# A minibinder against an ImmA/IrrE family metallo-endopeptidase

A tryptophan in a loop near the start of the target chain is the most distinctive residue of this site, which also spans several helices and other loops. The target is an ImmA/IrrE family metallo-endopeptidase from Verrucomicrobiota, possibly one domain of a larger protein, and the binder has 87 residues. All structures and binding changes here are computed, and none comes from the lab.

Target sequence: MVTLDKSYVSPVPTNWTQQSVQDFAETTAAKLGYQPGGDIEHVVRLLGGMVTDEHWDSPSATGYIEVRDSRDFTINLSPLASGTRRRFTTAHELGHYILHTHMGKLHPVRITREGSNRLEWEANWFAAGFLMPTAEFKRLVKEGRNDAELAFHFDVSMSAVEIRRTVLG

Starting binder: KKKKKKKDDEDDEEEDSDEAQELLAELRALYKEIKAKGNPTDEDVEEFASLMQRYYEAGGDPNNEEYKELFLFGFELYLDAILREAQ

The predicted pose of the binder on its target:
């Protein structure tokens, strides 16, 4: 019996600095109308994609993205992901779609979170900037908000807030 | 894992190949053309995206300041097209 393997194109990282990726992500969120704590799955649908946990077959406990064409992609999440983990993972996979597939111009592509370290760093940087814009973060810190209050405001984990605070330092 | 660099490339500046430099010039020219006419077509968006990919494939410096500005412009063209279709 002969099976035909589907060939995926290998994406490459932007190799931008962390600051450049995060600035771009903040601009992207604003252009797409995303507000802190907002409906990130609406952003996915606006770009032509969908988020699902119905076809989870990855050995990883995290998410992955499959891009079939421009405006035709699926973000697959673990069924166990909920709340803030779901939000951050979705933003991370959006980072792959936007940065690494150039909005699906590079296809077909499948990116799991166990791929290249640089690709995953860039997607994490994108997610942080997308979800936690610099000006809003710094304003709330200056107003005396603690990490729990920031985590609630952005609807992200306290770990994500702690990392963001260190980066913006 | 140890960092590896060629001795003659230890400076923070990277030199683009002749091909990458030509592609950057084409990107700049297309940028100026689109700004001048003010109403980009779907073909403009596609050509911009193609040039950006070819610059990357030619080994162009991804942190070149002009390239990063052009990348953002190309992304905004694409977003604007998507948002018009969503209406």
């Amino acid at each position: 019996m002969v099976t035909l393997d589907k060939s995926y194109v290998s994406p490459v990282p932007t190799n931008w600095t962390q600051q450049s990726v995060q600035d771009f992500a903040e601009t992207t969120a604003a252009k797409l109308g995303y507000q802190p704590g907002g409906d990130i799955e609406h952003v996915v649908r606006l770009l032509g994609g969908m988020v699902t946990d119905e076809h989870w077959d990855s050995p990883s406990a995290t998410g992955y993205i499959e891009v079939r064409d421009s405006r035709d992609f699926t973000i697959n999440l673990s069924p166990l992901a909920s709340g803030t983990r779901r939000r951050f993972t979705t933003a991370h996979e959006l980072g792959h779609y936007i940065l690494h597939t150039h909005m699906g111009k590079l296809h077909p592509v499948r990116i799991t979170r166990e791929g290249s370290n640089r690709l995953e760093w860039e997607a994490n940087w994108f997610a942080a900037g997308f979800l936690m814009p610099t000006a809003e973060f710094k304003r709330l810190v200056k107003e005396g908000r603690n990490d729990a209050e920031l985590a609630f405001h952005f609807d992200v984990s306290m770990s994500a807030v702690e990392i963001r605070r260190t980066v913006l330092g | 894992k140890k960092k590896k660099k060629k001795k003659d490339d230890e400076d923070d500046e990277e030199e683009d190949s002749d091909e990458a430099q030509e592609l950057l010039a084409e990107l700049r020219a297309l940028y100026k053309e689109i700004k001048a006419k003010g109403n980009p077509t779907d073909e403009d968006v596609e050509e911009f995206a193609s040039l950006m990919q070819r610059y990357y494939e030619a080994g162009g410096d991804p942190n070149n300041e002009e390239y990063k500005e052009l990348f953002l412009f190309g992304f905004e063209l694409y977003l604007d097209a998507i948002l018009r279709e969503a209406q």

Every mutation is in the binder, and each mutant is compared with its parent, the best design so far. The starting design has no reliably predicted binding position.

## Binder helices 2 and 3 and the loop between them

What Tyr56His with Leu79Pro does to predicted binding is reduce it. The positions lie in helices 2 and 3, respectively, and neither parent nor mutant docks convincingly, so contacts offer no explanation. Proline lacks a backbone amide hydrogen and may disturb helix 3.

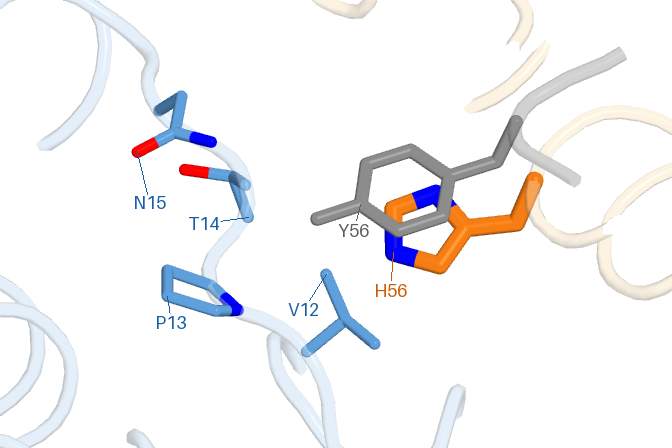
Tyr56His is shown near target Val12, Pro13, Thr14 and Asn15, with the old side chain gray, the new one orange and target residues blue, as in all close-ups. Only one of the repeated predictions is pictured each time, with dashes for its possible hydrogen bonds; the text counts only contacts that most of the models share.

The Tyr56Leu and Phe75Ile mutations are together about neutral for predicted affinity. Leu56 finds no consistent partner, while Ile75, in helix 3, rests against the target's hydrophobic Phe24, Ile98 and Met103. These contacts bring no clear gain, and the starting design stays as parent.

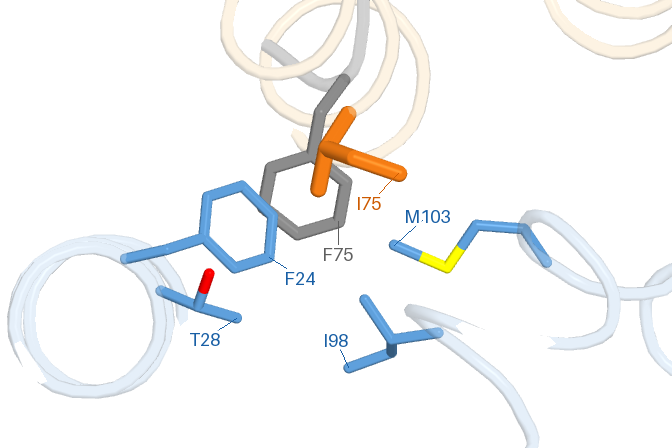
Phe75Ile is shown with target Phe24, Thr28, Ile98 and Met103.

With Tyr56His and Asn63Tyr, modelled affinity falls. Position 63 is in the loop between the two helices, and the mutant again has no dependable placement to interpret. Both His56 mutants fare worse, but each carries a second change.

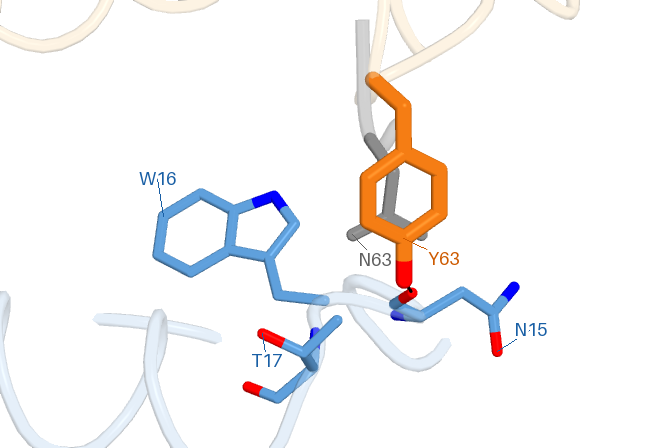
Asn63Tyr is shown beside target Asn15, Trp16 and Thr17.

Tyr67Phe with Ala86Gln improves predicted binding, and this mutant becomes the parent. Both lie in helix 3, where Phe67 has no stable target contact and Gln86 only grazes target Leu46. So little direct contact does not explain the gain, but the binder now has a defined position on the target.

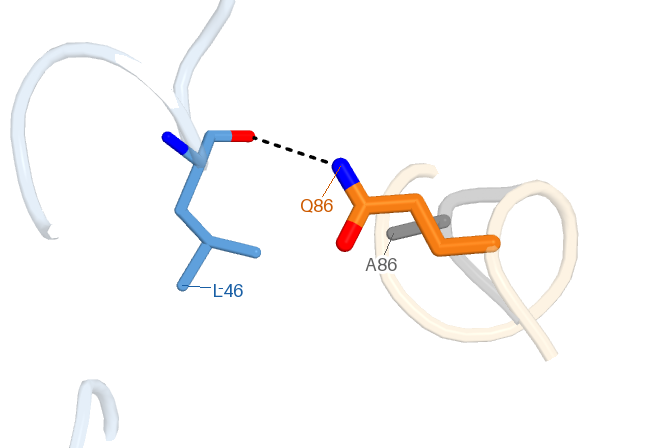
Ala86Gln is shown next to target Leu46.

## The Phe24 patch and the His102 loop of the target

The Glu46Arg and Phe71Ile mutations sharply reduce predicted affinity. In the parent, Glu46 of helix 2 forms a salt bridge with target Lys105, and Phe71 of helix 3 packs against target Trp16, Phe24, Leu99 and His102. The mutant no longer docks reliably. Putting a positive charge beside a lysine and removing a ring from an aromatic cluster are both plausible causes.

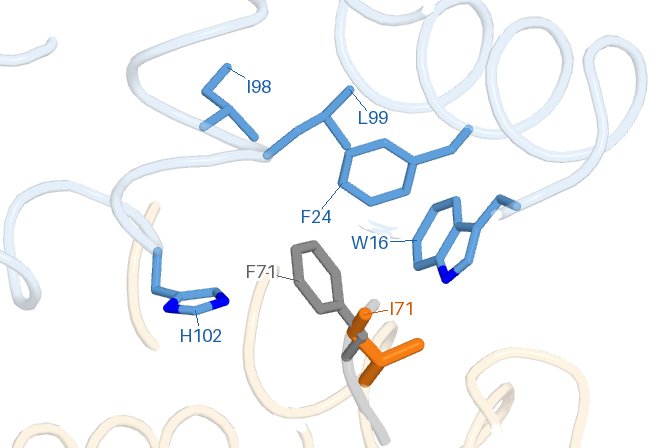
Phe71Ile, with the mutant laid onto the parent's pose, is shown among target Trp16, Phe24, Ile98, Leu99 and His102.

When Gln53Asn and Phe71Val are introduced, computed affinity falls steeply. Gln53, in helix 2, only brushes target His102 and Leu106 in the parent, so Phe71 has much more to lose. The defined pose disappears again, which suggests that a smaller branched side chain cannot replace the ring, though neither mutant isolates position 71.

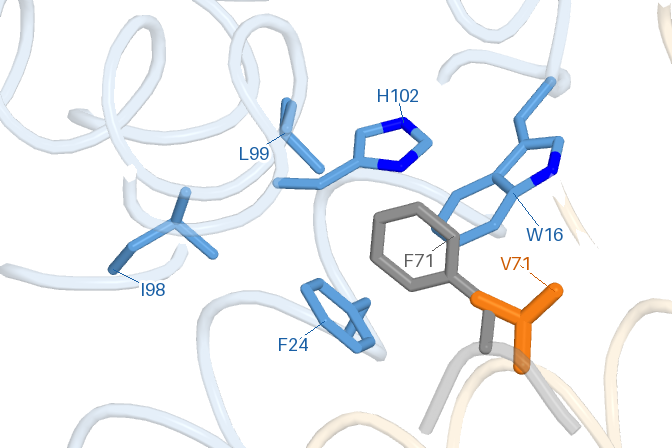
Phe71Val is shown among target Trp16, Phe24, Ile98, Leu99 and His102.

What Ser50Asp with Gln53Ile does to predicted binding is improve it greatly, and both are carried forward. In helix 2, Ser50 has no regular partner, whereas Asp50 just reaches target Lys105, whose charge it complements. Ile53 turns the glutamine's glancing contact with target His102 and Leu106 into real packing, probably because a nonpolar side chain suits that ring and leucine. In helix 3, Leu72 gains target Thr27, and Phe75 trades target Phe24 for Leu32.

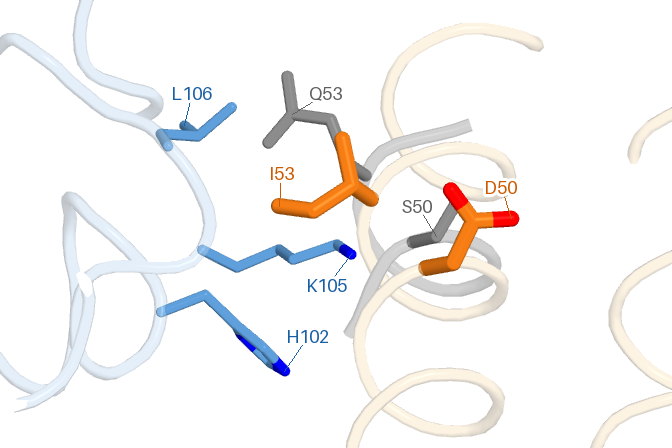
Gln53Ile and Ser50Asp are shown with target His102, Lys105 and Leu106.

## Binder helix 3 along target Lys31 and Tyr97

The Phe75Gln and Glu85Asn mutations greatly weaken predicted affinity. The parent's Phe75 lies against target Thr28, Lys31, Leu32, Ile98 and Met103, and its Glu85 forms a salt bridge with target Arg71. The mutant has no trustworthy pose. A polar amide is likely a poor match for the largely nonpolar surface around position 75, and asparagine has no charge to offer the arginine.

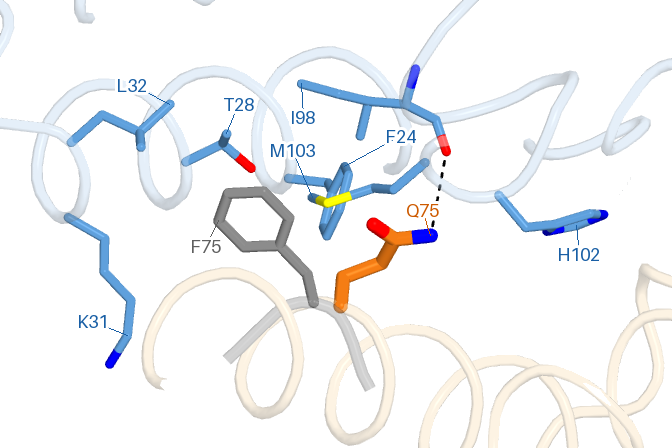
Phe75Gln is shown with target Phe24, Thr28, Lys31, Leu32, Ile98, His102 and Met103.

With Glu76Ser and Tyr78Ile, modelled affinity drops a long way. Glu76 packs against target Lys31 and pairs with its charge, while Ser76 keeps only a hydrogen bond. Tyr78 packs against target Leu47, Arg71, Tyr97 and Met103, and hydrogen-bonds to Tyr97 and the Leu47 backbone. Ile78 retains only Met103, presumably because it lacks both the reach and the hydroxyl.

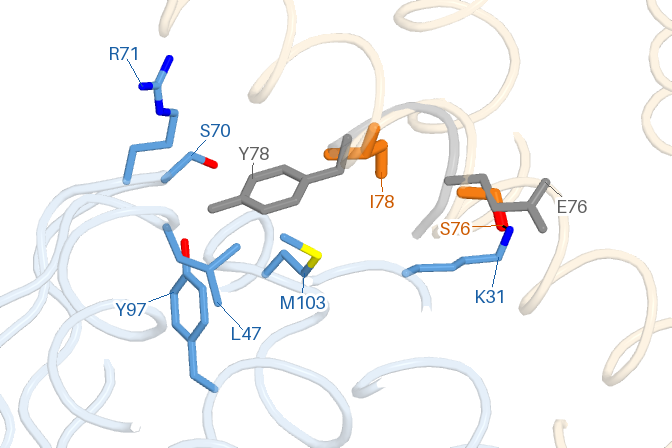
Tyr78Ile and Glu76Ser are shown with target Lys31, Leu47, Ser70, Arg71, Tyr97 and Met103.

Tyr78Pro with Leu83Gly is predicted to bind far more weakly than the parent. Leu83 makes only marginal contact with target Leu46, but Tyr78 has an extensive network, and the mutant cannot be placed with confidence. Proline and glycine both tend to destabilize helices, so helix 3 itself may suffer.

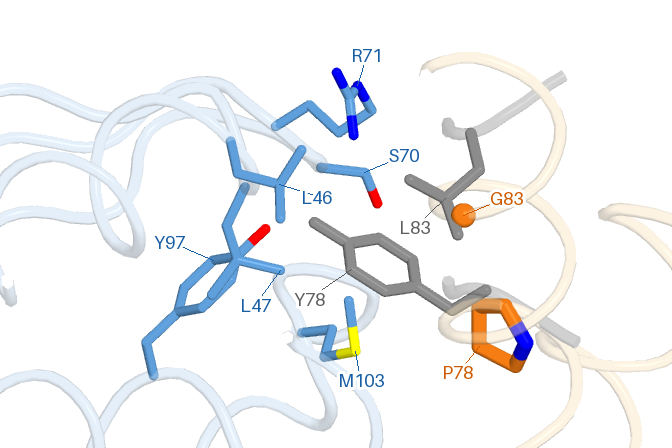
Tyr78Pro and Leu83Gly are shown with target Leu46, Leu47, Ser70, Arg71, Tyr97 and Met103.

The Lys68Leu and Leu79Val mutations reduce predicted affinity. Leu68 still packs against target Trp16 but cannot make the lysine's hydrogen bond to target Ser20. Val79, like the leucine, touches target Lys31 and Leu32. Elsewhere, the salt bridge to Lys31 passes from binder Glu76 to Asp80, and Phe71 loses target Leu99, so a shift in the helix may contribute.

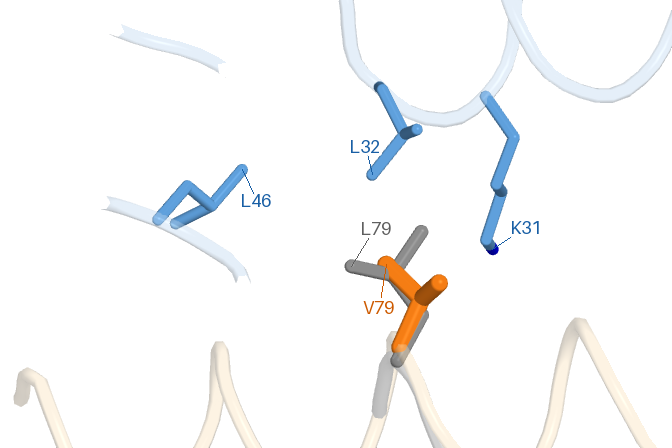
Leu79Val is shown beside target Lys31, Leu32 and Leu46.

Under Ile53Leu and Phe75Met, computed affinity falls heavily. Leu53 keeps target His102 but exchanges Leu106 for Lys105. Met75 keeps target Ile98 and Met103 and picks up Phe24, while giving up Thr28, Lys31 and Leu32. Binder Phe71 also loses target Leu99. Both replacements are hydrophobic, so shape appears to matter as well as nonpolar character.

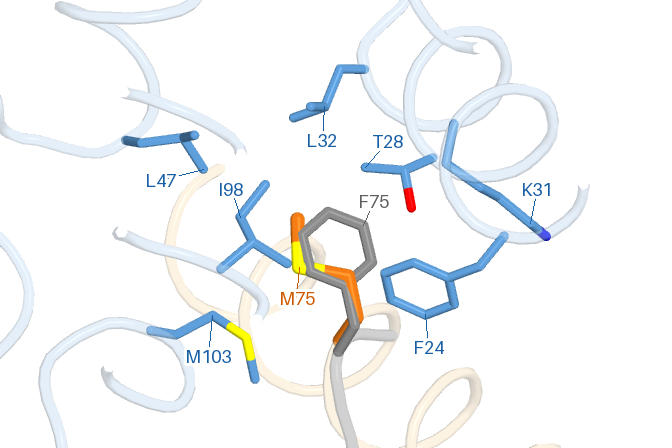
Phe75Met is shown with target Phe24, Thr28, Lys31, Leu32, Leu47, Ile98 and Met103.

## The target's Trp16 loop and the binder's aromatic residues

What Pro62Lys with Phe75Leu does to predicted binding is weaken it. In the binder's loop, Lys62 preserves the proline's packing on target Thr14 and its backbone hydrogen bond to Trp16. Leu75 touches target Phe24, Thr28 and Met103 but lacks Lys31, Leu32 and Ile98, and helix 2 loses packing on target His102 and Leu106. With the loop contacts intact, position 75 is the likelier cause.

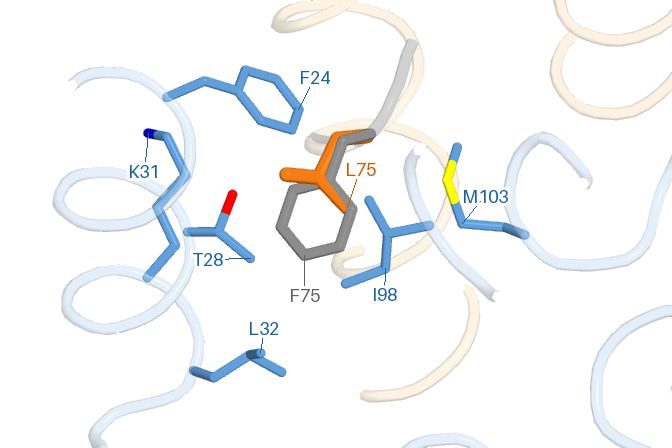
Phe75Leu is shown with target Phe24, Thr28, Lys31, Leu32, Ile98 and Met103.

The Phe71Thr and Tyr78Asn mutations cut predicted affinity severely. Of the contacts made by the two rings, Thr71 keeps only target Trp16 and Asn78 only target Met103. Binder Phe75 also slips from target Lys31 and Leu32 toward Phe24. Although asparagine can form hydrogen bonds, it seems too short to reach the tyrosine's partners.

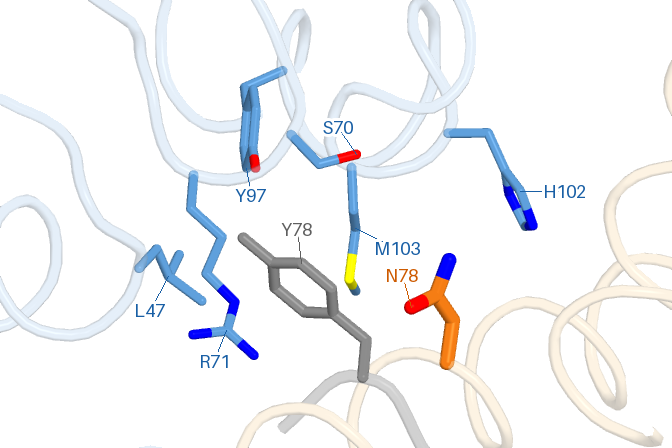
Tyr78Asn is shown with target Leu47, Ser70, Arg71, Tyr97, His102 and Met103.

With Tyr56Phe and Lys68Gln, expected affinity falls. Tyr56 packs against target Val12 and Thr14, whereas Phe56 only skims Thr14. Gln68 keeps both the packing on target Trp16 and the hydrogen bond to Ser20, so that bond alone does not ensure a good result. Binder Ile53 loses target Leu106 and Phe75 loses target Lys31, and these scattered losses may add up.

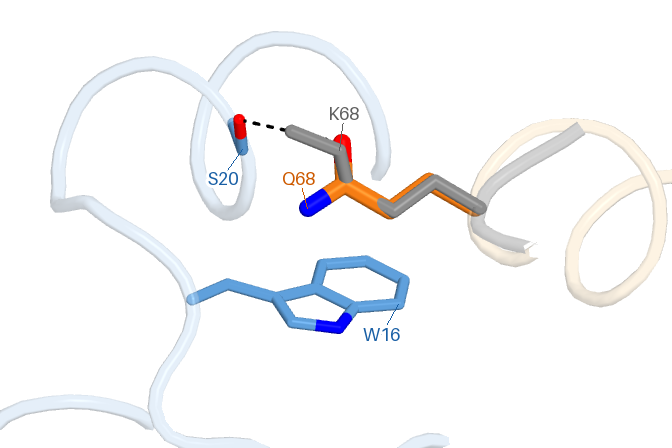
Lys68Gln is shown beside target Trp16 and Ser20.

Lys68Thr with Tyr78Leu lowers predicted binding by a large margin. Thr68 stays on target Trp16 but misses Ser20. Leu78 touches target Met103 and Lys105 and has neither of the tyrosine's hydrogen bonds. The binder's loop also loses its hydrogen bonds to target Asn15 and Trp16. As with isoleucine and asparagine, a shorter side chain at 78 fails to reach target Leu47, Arg71 and Tyr97.

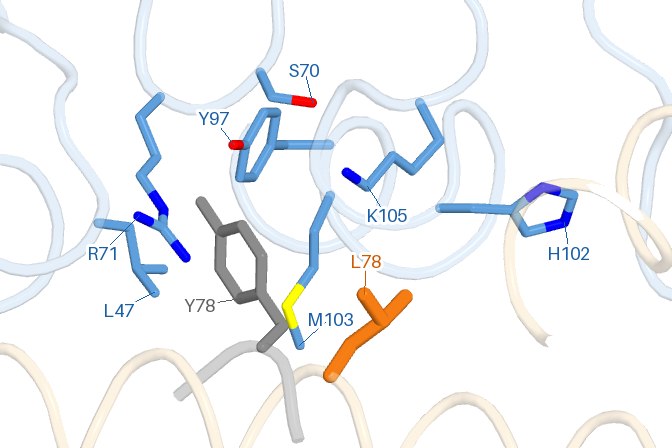
Tyr78Leu is shown with target Leu47, Ser70, Arg71, Tyr97, His102, Met103 and Lys105.

The Tyr56Gln and Pro62Thr mutations enhance predicted affinity, and both are kept. Gln56 gives up packing on target Val12 and Thr14 for a hydrogen bond to target His102. Thr62 retains the backbone hydrogen bond to target Trp16 and replaces packing on Thr14 with a hydrogen bond to its backbone. Binder Phe67 now packs against Trp16, while Ile82 loses target Leu46. The new polar contacts plausibly suit these target loops, but the credit cannot be divided.

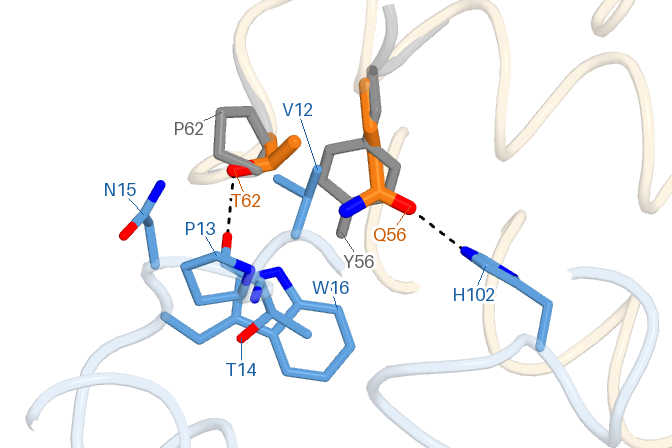
Tyr56Gln and Pro62Thr are shown with target Val12, Pro13, Thr14, Asn15, Trp16 and His102.

## What this target wants from a binder

That mutant is the best design overall, with a confidently modelled interface and far better predicted binding than the start. It carries Ser50Asp, Gln53Ile, Tyr56Gln, Pro62Thr, Tyr67Phe and Ala86Gln.

Best design: KKKKKKKDDEDDEEEDSDEAQELLAELRALYKEIKAKGNPTDEDVEEFADLMIRYQEAGGDTNNEEFKELFLFGFELYLDAILREQQ

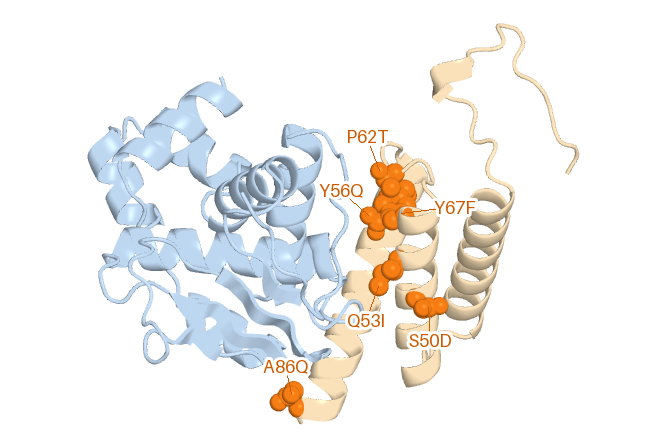
The whole complex is shown with the target pale blue, the binder pale orange and the side chains that differ from the start as orange spheres.

Every mutant pairs two changes, so preferences at single positions are inferences. The predictions favor three aromatic residues on binder helix 3: Phe71 against target Trp16, Phe24, Leu99 and His102; Phe75 spanning target Leu32, Ile98 and Met103; and Tyr78 hydrogen-bonded to target Tyr97 and the Leu47 backbone. Binder Phe67, Leu72, Leu79 and Ile82 extend this nonpolar face.

On helix 2, they favor isoleucine at 53 against target His102 and Leu106, with Met52 and a hydrogen-bonding Gln56 also meeting His102. Binder Thr62 engages the backbone of the target's Trp16 loop, and the long Lys68 reaches both Trp16 and Ser20. Acidic residues suit the target's positive charges, with binder Glu46, Glu76 and Glu85 paired with Lys105, Lys31 and Arg71, respectively.

The predictions argue against proline or glycine within helix 3, against removing or reversing those acidic charges, and above all against replacing the three rings of a docked design with smaller or more flexible side chains, even hydrophobic ones.